The target is a two-component system response regulator from Nitrospinota, and the sequence shown may be just one domain of it. The binder is a 65-residue minibinder.

Target sequence: MIDSNKKHIVLVVEDDADDFFLISRILKTVDFKFKFDIIWVKDGLEAMDYLLRREKWQDPALSPLPSLILLDINMPKKNGLEVLKEIKTHETLKNLITIIFTSSKNELNIVLSYELGANSYIHKSSEIDQLEKKIKLLFSYWLEVAELPSRASDHSS

Starting binder: MTKERAKELADDYQRRGAIIGRPSLENSELNKLSDEELKELVEDAKEIGLEKWEISMLKFVLEDR

Predicted starting complex, target first:
């Protein structure tokens, strides 16, 4: 059963505001069959504050658990691989779908990301048309096609 | 506009989350600024002392008008 009225939460962890708003502009141009909200956090420390409901994210109404996490690797303070490890070793967070979405070309980061439990690894294209195609495919697969753990719990009560 | 108020507007916008299709963003405090007020804030943002991400957000909102 597909609930077309359920709104997904996508957490975007990205320290480069220009990259975040580029992704946002691309998403505004696509007519998806599902509804979602984007929540933006600016680094790995804020990501963990959001997920663990700490600091300014303490109010659950402002920090709903995401259906999908897009996670850049190269960030100050706490990088994306550190965040990925924390998520995937945390008892209540490990099942969150976590996608590495990065411009890193280092193939060792691909291997390490999957070893740490990433659900996917997507290289950001520098070419806008390719980036748009990747974002469309990424969102359509995970939010339309895939069955997510949180959706099963919505029907158990 | 004061630095504190400008930062409050940016924080309010960020915490409401949705860039796309969320009605609460239409009612954000930042979106209540007139086009002229927003343009002036963008022009003054660096001198007021806003951070780069706040400036990028203001420019994004202005672009959408």

The target's site spans a helical face bearing Phe20, Phe21, Arg25 and Lys28, a strand running through Ile38 and Trp40, and a loop holding Lys56 and Trp57. All structures and binding outcomes here come from computation, and none has been measured.

Each candidate is built on the best design so far and compared with it, and every change is to the binder. The starting design has no reliable modelled position on the target, so its residues have no contacts that can be trusted.

## Candidate 1

Problem: What happens when alanine 10 goes to valine and glutamine 14 to arginine? Both sit in the first helix, without established partners.

Solution: The pair is a predicted loss, and the binder's position stays uncertain. Branched valine suits helices less well than alanine, which may contribute.

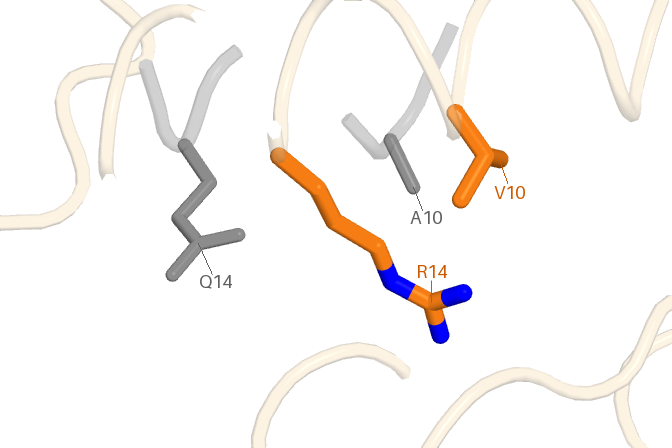
Glutamine 14 to arginine and alanine 10 to valine, with the old binder laid onto the new pose, old side chains gray and new ones orange; target residues, blue in these close-ups, are too distant to appear. These views use one predicted model apiece and draw its polar contacts as dashes; a bond that most other predictions lack is treated as absent in the text.

## Candidate 2

Problem: In the loop after the first helix, where no contacts are known, how do glycine 17 to serine and arginine 22 to tyrosine fare?

Solution: This candidate comes out behind in the prediction. The loop gives up some flexibility and a positive charge, but no dependable contacts show whether either matters.

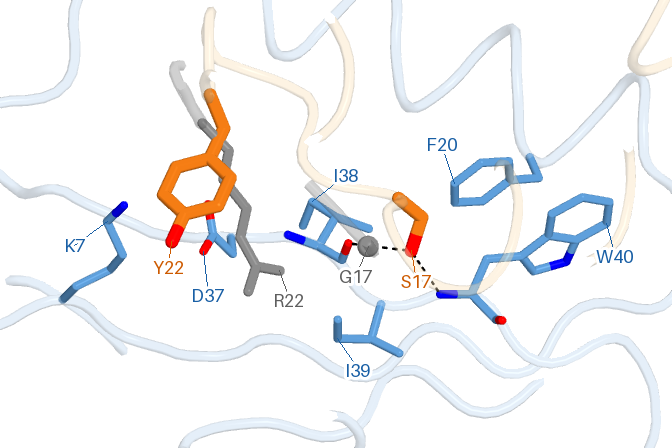
Arginine 22 to tyrosine and glycine 17 to serine, with target Phe20, Asp37 and Trp40.

## Candidate 3

Problem: Isoleucine 20 to valine shortens a loop side chain, and aspartate 64 to glutamate lengthens one in the third helix. Neither has an assigned partner, so what follows?

Solution: The changes are predicted to be neutral. Both preserve the original chemistry, and the binder remains unplaced.

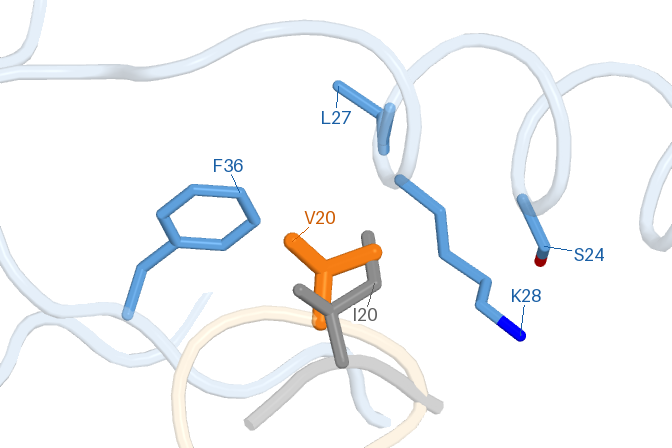
Isoleucine 20 to valine, with target Ser24, Leu27, Lys28 and Phe36.

## Candidate 4

Problem: What do serine 56 to isoleucine and aspartate 64 to glutamine do for the third helix, whose contacts are undefined?

Solution: Predicted binding stays about level. Adding a hydrophobic side chain while removing a charge yields no clear interface.

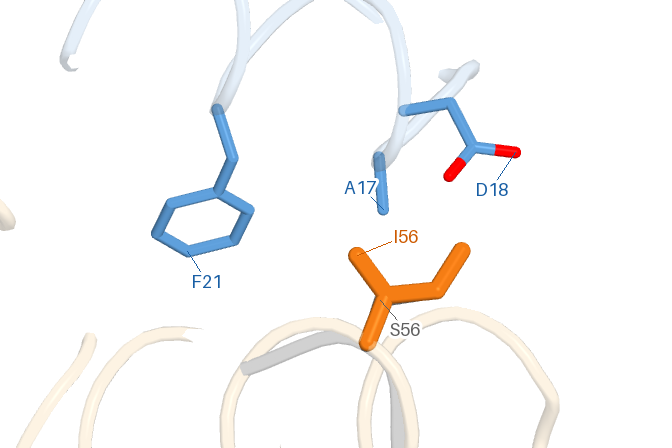
Serine 56 to isoleucine, with target Ala17, Asp18 and Phe21.

## Candidate 5

Problem: Two arginines lack known partners, one in the first helix and one in the loop. What comes of arginine 15 to lysine with arginine 22 to aspartate?

Solution: The prediction hardly moves, despite the charge reversal. With the binding arrangement unresolved, this says little about either position.

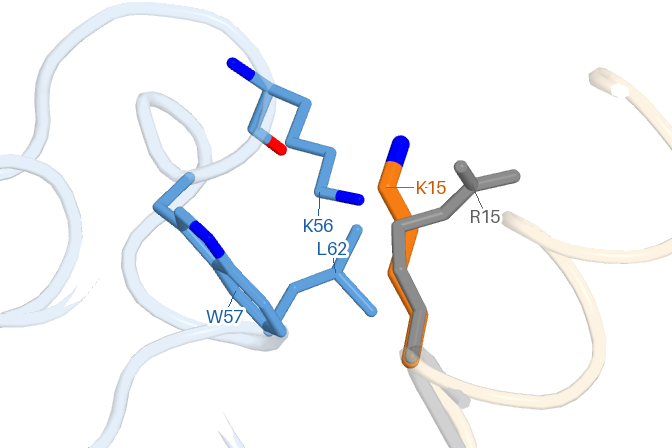
Arginine 15 to lysine, with target Lys56, Trp57 and Leu62.

## Candidate 6

Problem: How does the design respond to isoleucine 19 to threonine in the loop and glutamate 63 to phenylalanine in the third helix, both without defined contacts?

Solution: It is a poorer predicted binder. Threonine offers less hydrophobic surface, a possible cost, though no reliable interface emerges to support that explanation.

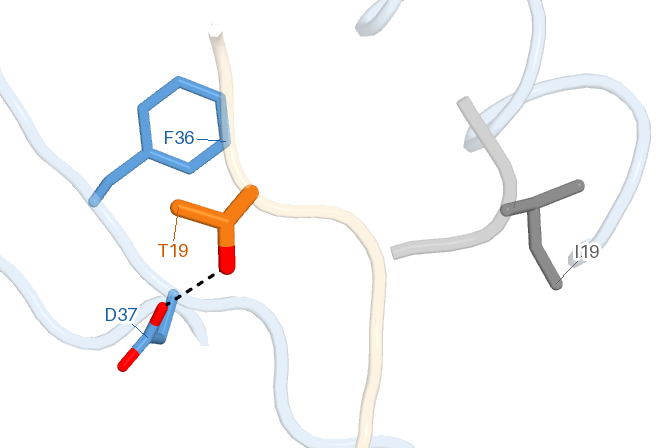
Isoleucine 19 to threonine, with the old binder laid onto the new pose, beside target Phe36 and Asp37.

## Candidate 7

Problem: What if arginine 15 to lysine is paired with isoleucine 20 to tyrosine in the loop? Neither original residue has a settled neighbor.

Solution: The pair is predicted to be neutral and is not kept. Contacts do appear: binder Lys15 rests against target Lys56, and binder Tyr20 against target Leu27, Lys28 and Phe36. A describable interface need not bring a predicted gain.

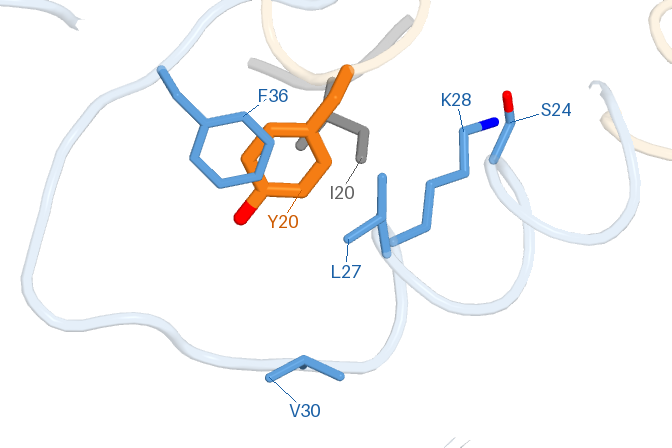
Isoleucine 20 to tyrosine, with target Leu27, Lys28 and Phe36.

## Candidate 8

Problem: Aspartate 11 to tyrosine alters the first helix, and alanine 18 to arginine the loop. With no known contacts at either position, which way does the prediction go?

Solution: The result is expected to be a weaker binder. Both side chains grow, but the position on the target is too doubtful to reveal a cause.

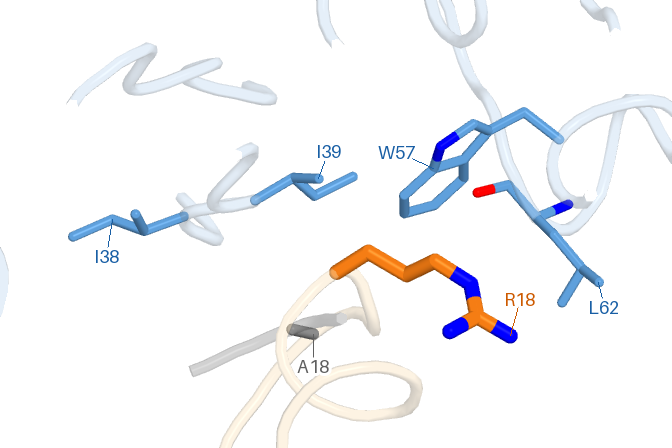
Alanine 18 to arginine, with the old binder laid onto the new pose, beside target Ile38, Ile39 and Trp57.

## Candidate 9

Problem: What is the effect of isoleucine 19 to valine in the loop and phenylalanine 60 to leucine in the third helix, where partners are undetermined?

Solution: Together they are predicted to be deleterious. Both trim hydrophobic surface, perhaps leaving less to bury, although no trustworthy contacts confirm this.

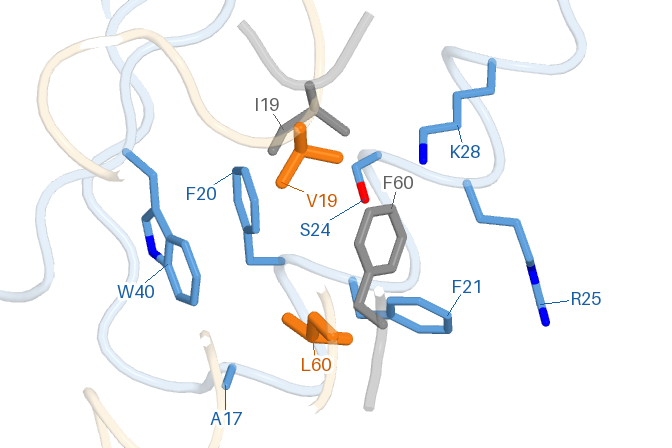
Isoleucine 19 to valine and phenylalanine 60 to leucine, with target Phe20, Phe21, Arg25 and Trp40.

## Candidate 10

Problem: How does phenylalanine 60 to leucine fare alongside isoleucine 20 to methionine, again starting without defined contacts?

Solution: This is a predicted loss, with the binder still unplaced. Leucine 60 is shared with the previous candidate, which casts suspicion on it without isolating it.

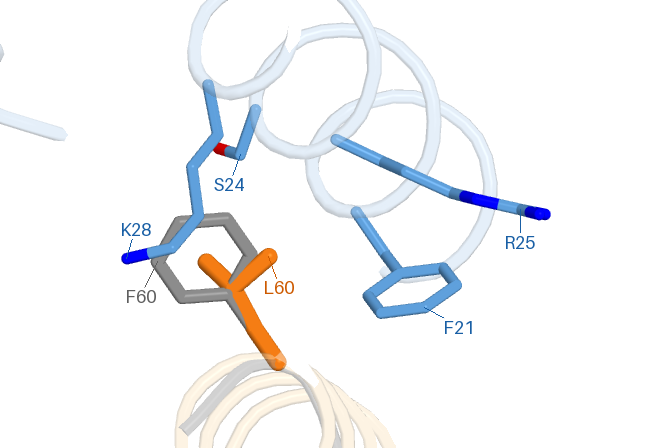
Phenylalanine 60 to leucine, with the old binder laid onto the new pose, beside target Phe21, Arg25 and Lys28.

## Candidate 11

Problem: Isoleucine 19 to leucine reshapes a loop residue, while tryptophan 53 to tyrosine shrinks a ring in the third helix. Neither has known neighbors on the target; what results?

Solution: The candidate comes out behind in the prediction. Shape may matter even within a chemical class, but there are no firm contacts to explain the loss.

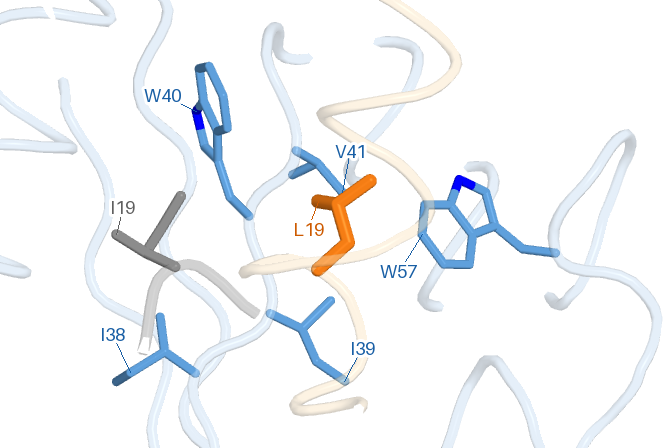
Isoleucine 19 to leucine, with the old binder laid onto the new pose, beside target Ile38, Trp40 and Trp57.

## Candidate 12

Problem: What follows from glutamine 14 to glutamate and phenylalanine 60 to isoleucine, two helical positions with unassigned partners?

Solution: A weaker binder is expected, and its placement remains unclear. The new negative charge, the missing ring or both could be responsible.

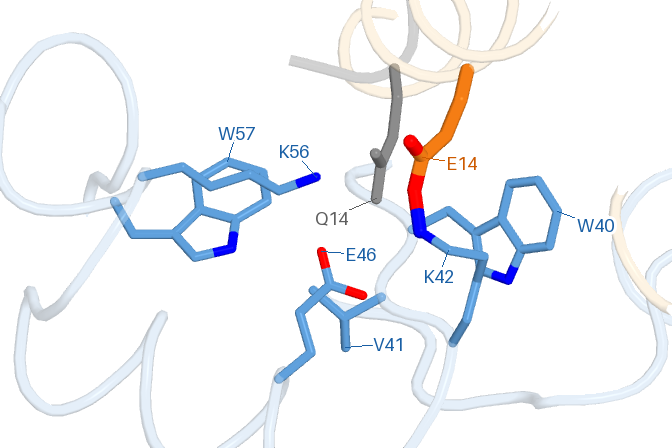
Glutamine 14 to glutamate, with target Trp40, Lys42, Glu46 and Lys56.

## Candidate 13

Problem: Alanine 18 to valine in the loop now accompanies phenylalanine 60 to leucine. With no established contacts for either, how does the pair compare?

Solution: It makes a poorer predicted binder, again without a dependable interface. Every candidate so far that removes the ring at position 60 has fallen behind.

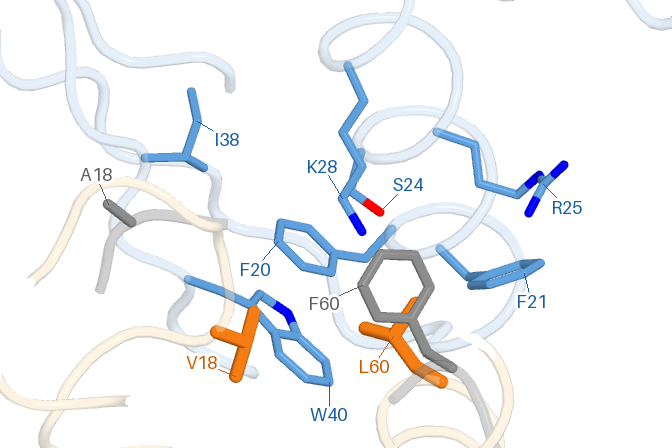
Phenylalanine 60 to leucine and alanine 18 to valine, with target Phe20, Phe21, Arg25 and Trp40.

## Candidate 14

Problem: What about isoleucine 19 to valine with phenylalanine 60 to tyrosine, where the original contacts are likewise unknown?

Solution: Predicted binding is essentially unchanged. Candidate 9 differs only in having leucine at 60 and falls behind, suggesting that an aromatic ring suits this position better. Neither has a reliable placement, so the inference is tentative.

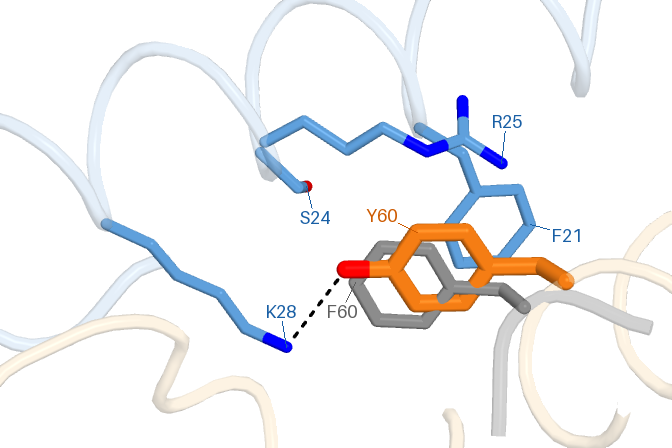
Phenylalanine 60 to tyrosine, with target Phe21, Ser24, Arg25 and Lys28.

## Candidate 15

Problem: Isoleucine 19 to asparagine makes the loop more polar, and serine 56 to tyrosine adds bulk to the third helix. Starting from no known contacts, what is the outcome?

Solution: The changes are predicted to be deleterious. As in candidate 6, a polar residue at 19 accompanies a loss, but the unresolved interface cannot show which change matters.

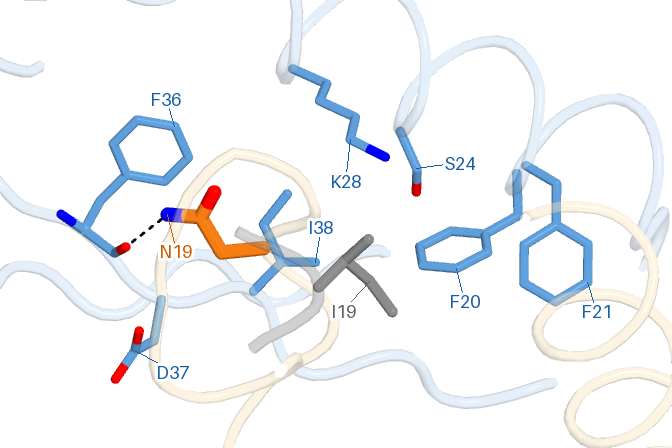
Isoleucine 19 to asparagine, with target Phe20, Phe21 and Ile38.

## Candidate 16

Problem: Near the end of the third helix sit two acids without identified partners. How do glutamate 63 to phenylalanine and aspartate 64 to serine perform?

Solution: They bring a predicted loss. Two negative charges disappear, but no credible contacts tie that to the outcome.

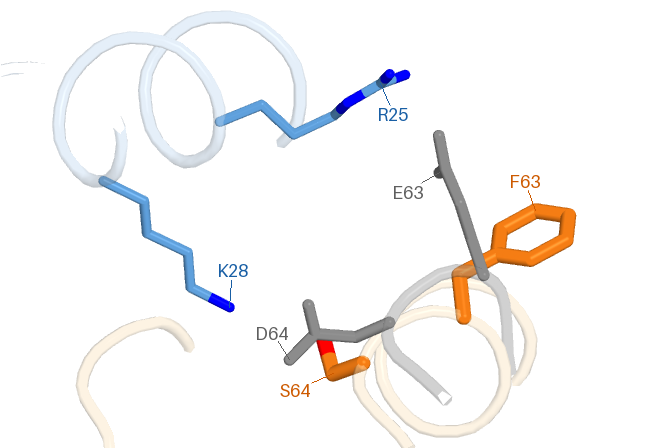
Aspartate 64 to serine and glutamate 63 to phenylalanine, with target Arg25 and Lys28.

## Candidate 17

Problem: What happens with glutamine 14 to arginine in the first helix and glutamate 63 to tryptophan in the third, neither having defined contacts beforehand?

Solution: The predicted gain is large, and both changes are carried forward. Binder Arg14 forms a salt bridge with target Glu46, hydrogen-bonds to the backbone of target Trp40, and lies against Trp40 and Lys42, despite the nearby positive charges of target Lys42 and Lys56. Binder Trp63 leans on target Arg25 and Lys28, whose long side chains suit a broad ring.

The two may anchor opposite sides of the site, though neither earns the credit alone. Arginine 14 is also in candidate 1 and an aromatic residue at 63 in candidates 6 and 16, all predicted losses, so context appears to matter.

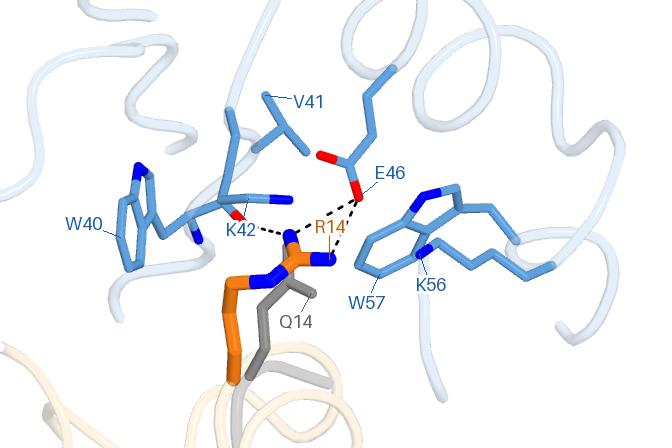
Glutamine 14 to arginine, with target Trp40, Lys42, Glu46 and Lys56.

## Candidate 18

Problem: In the best design so far, binder Ile19 nestles against target Phe20, Phe21 and Trp40, and binder Ser56 touches target Phe21. What do isoleucine 19 to valine and serine 56 to phenylalanine do?

Solution: They cause a large predicted loss and are dropped. The binder no longer has a reliable position. Valine may underfill the aromatic patch, or a rigid ring at 56 may crowd target Phe21; the pair cannot separate these possibilities.

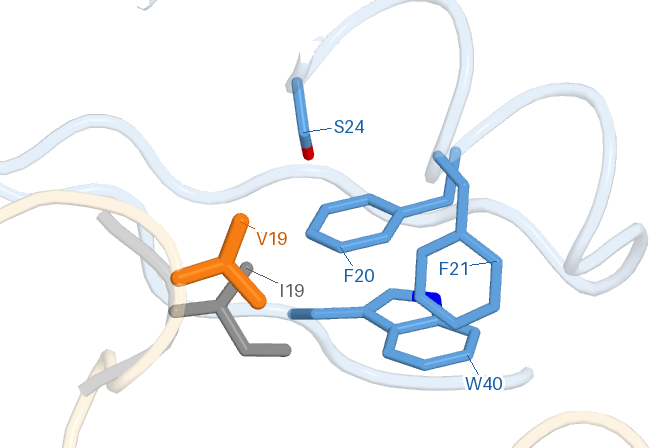
Isoleucine 19 to valine, with target Phe20, Phe21 and Trp40.

## Candidate 19

Problem: Binder Pro23, in the loop, only grazes target Lys7, while binder Ser56 touches target Phe21. How do proline 23 to lysine and serine 56 to methionine fare?

Solution: The candidate comes out far ahead in the prediction, and both changes are kept. Binder Met56 reaches target Ala17 and Asp18 as well as Phe21. Its flexible, unbranched chain plausibly fits where the isoleucine, tyrosine and phenylalanine tried in other combinations might not.

Binder Lys23 sits near the like charge of target Lys28, which does not explain a gain. Removing proline may let the loop adjust, however: binder Arg22 loses a backbone hydrogen bond with target Asp37 and gains a hydrogen bond to the backbone of target Ala61. Neither change is tested alone.

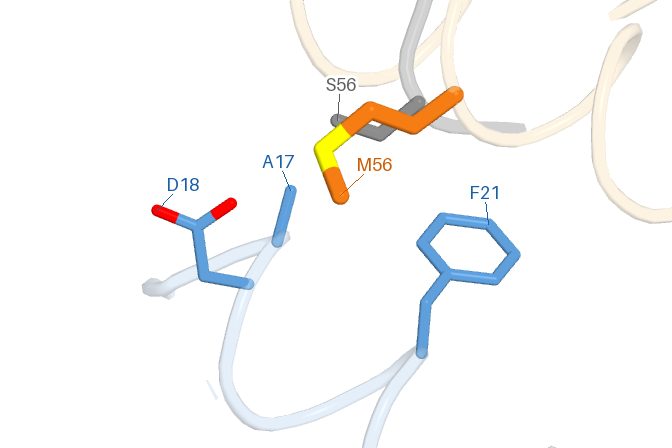
Serine 56 to methionine, with target Ala17, Asp18 and Phe21.

## What the target wants

The best design overall is candidate 19, a far better predicted binder than the start, with a confidently modelled interface. It carries glutamine 14 to arginine, proline 23 to lysine, serine 56 to methionine and glutamate 63 to tryptophan.

Final binder: MTKERAKELADDYRRRGAIIGRKSLENSELNKLSDEELKELVEDAKEIGLEKWEIMMLKFVLWDR

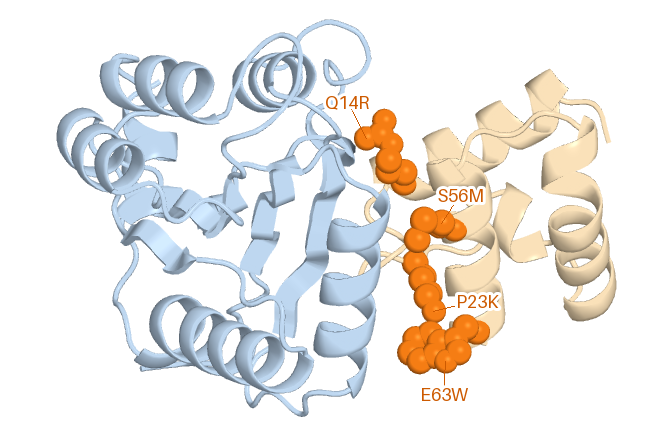
The whole final complex, with the target pale blue, the binder pale orange and the side chains that differ from the start as orange spheres.

The predictions favor hydrophobic cover for the target's aromatic residues. Binder Ile19 meets target Phe20, Phe21 and Trp40, binder Trp53 adds to the cover of Trp40, and binder Met56 and Met57 gather around Phe21. Rings suit binder positions 60 and 63, where phenylalanine and tryptophan lie against target Arg25 and Lys28. Binder Ile20 adds side-chain contact and a backbone hydrogen bond with target Ile38.

Around this core, the modelled interface favors complementary charges. Binder Arg14 pairs with target Glu46, binder Arg22 with target Asp37, and binder Lys52 with target Asp18, while binder Asp11 and Asp64 pair with target Lys56 and Lys28, respectively. Binder Arg15 hydrogen-bonds to the backbone of target Lys56 and rests on target Trp57.

The predictions argue against smaller or polar residues at binder position 19, losing the ring at 60, and placing a bulky ring at 56. Since every candidate combines two changes, and most lack a reliable placement, these cautions remain inferences.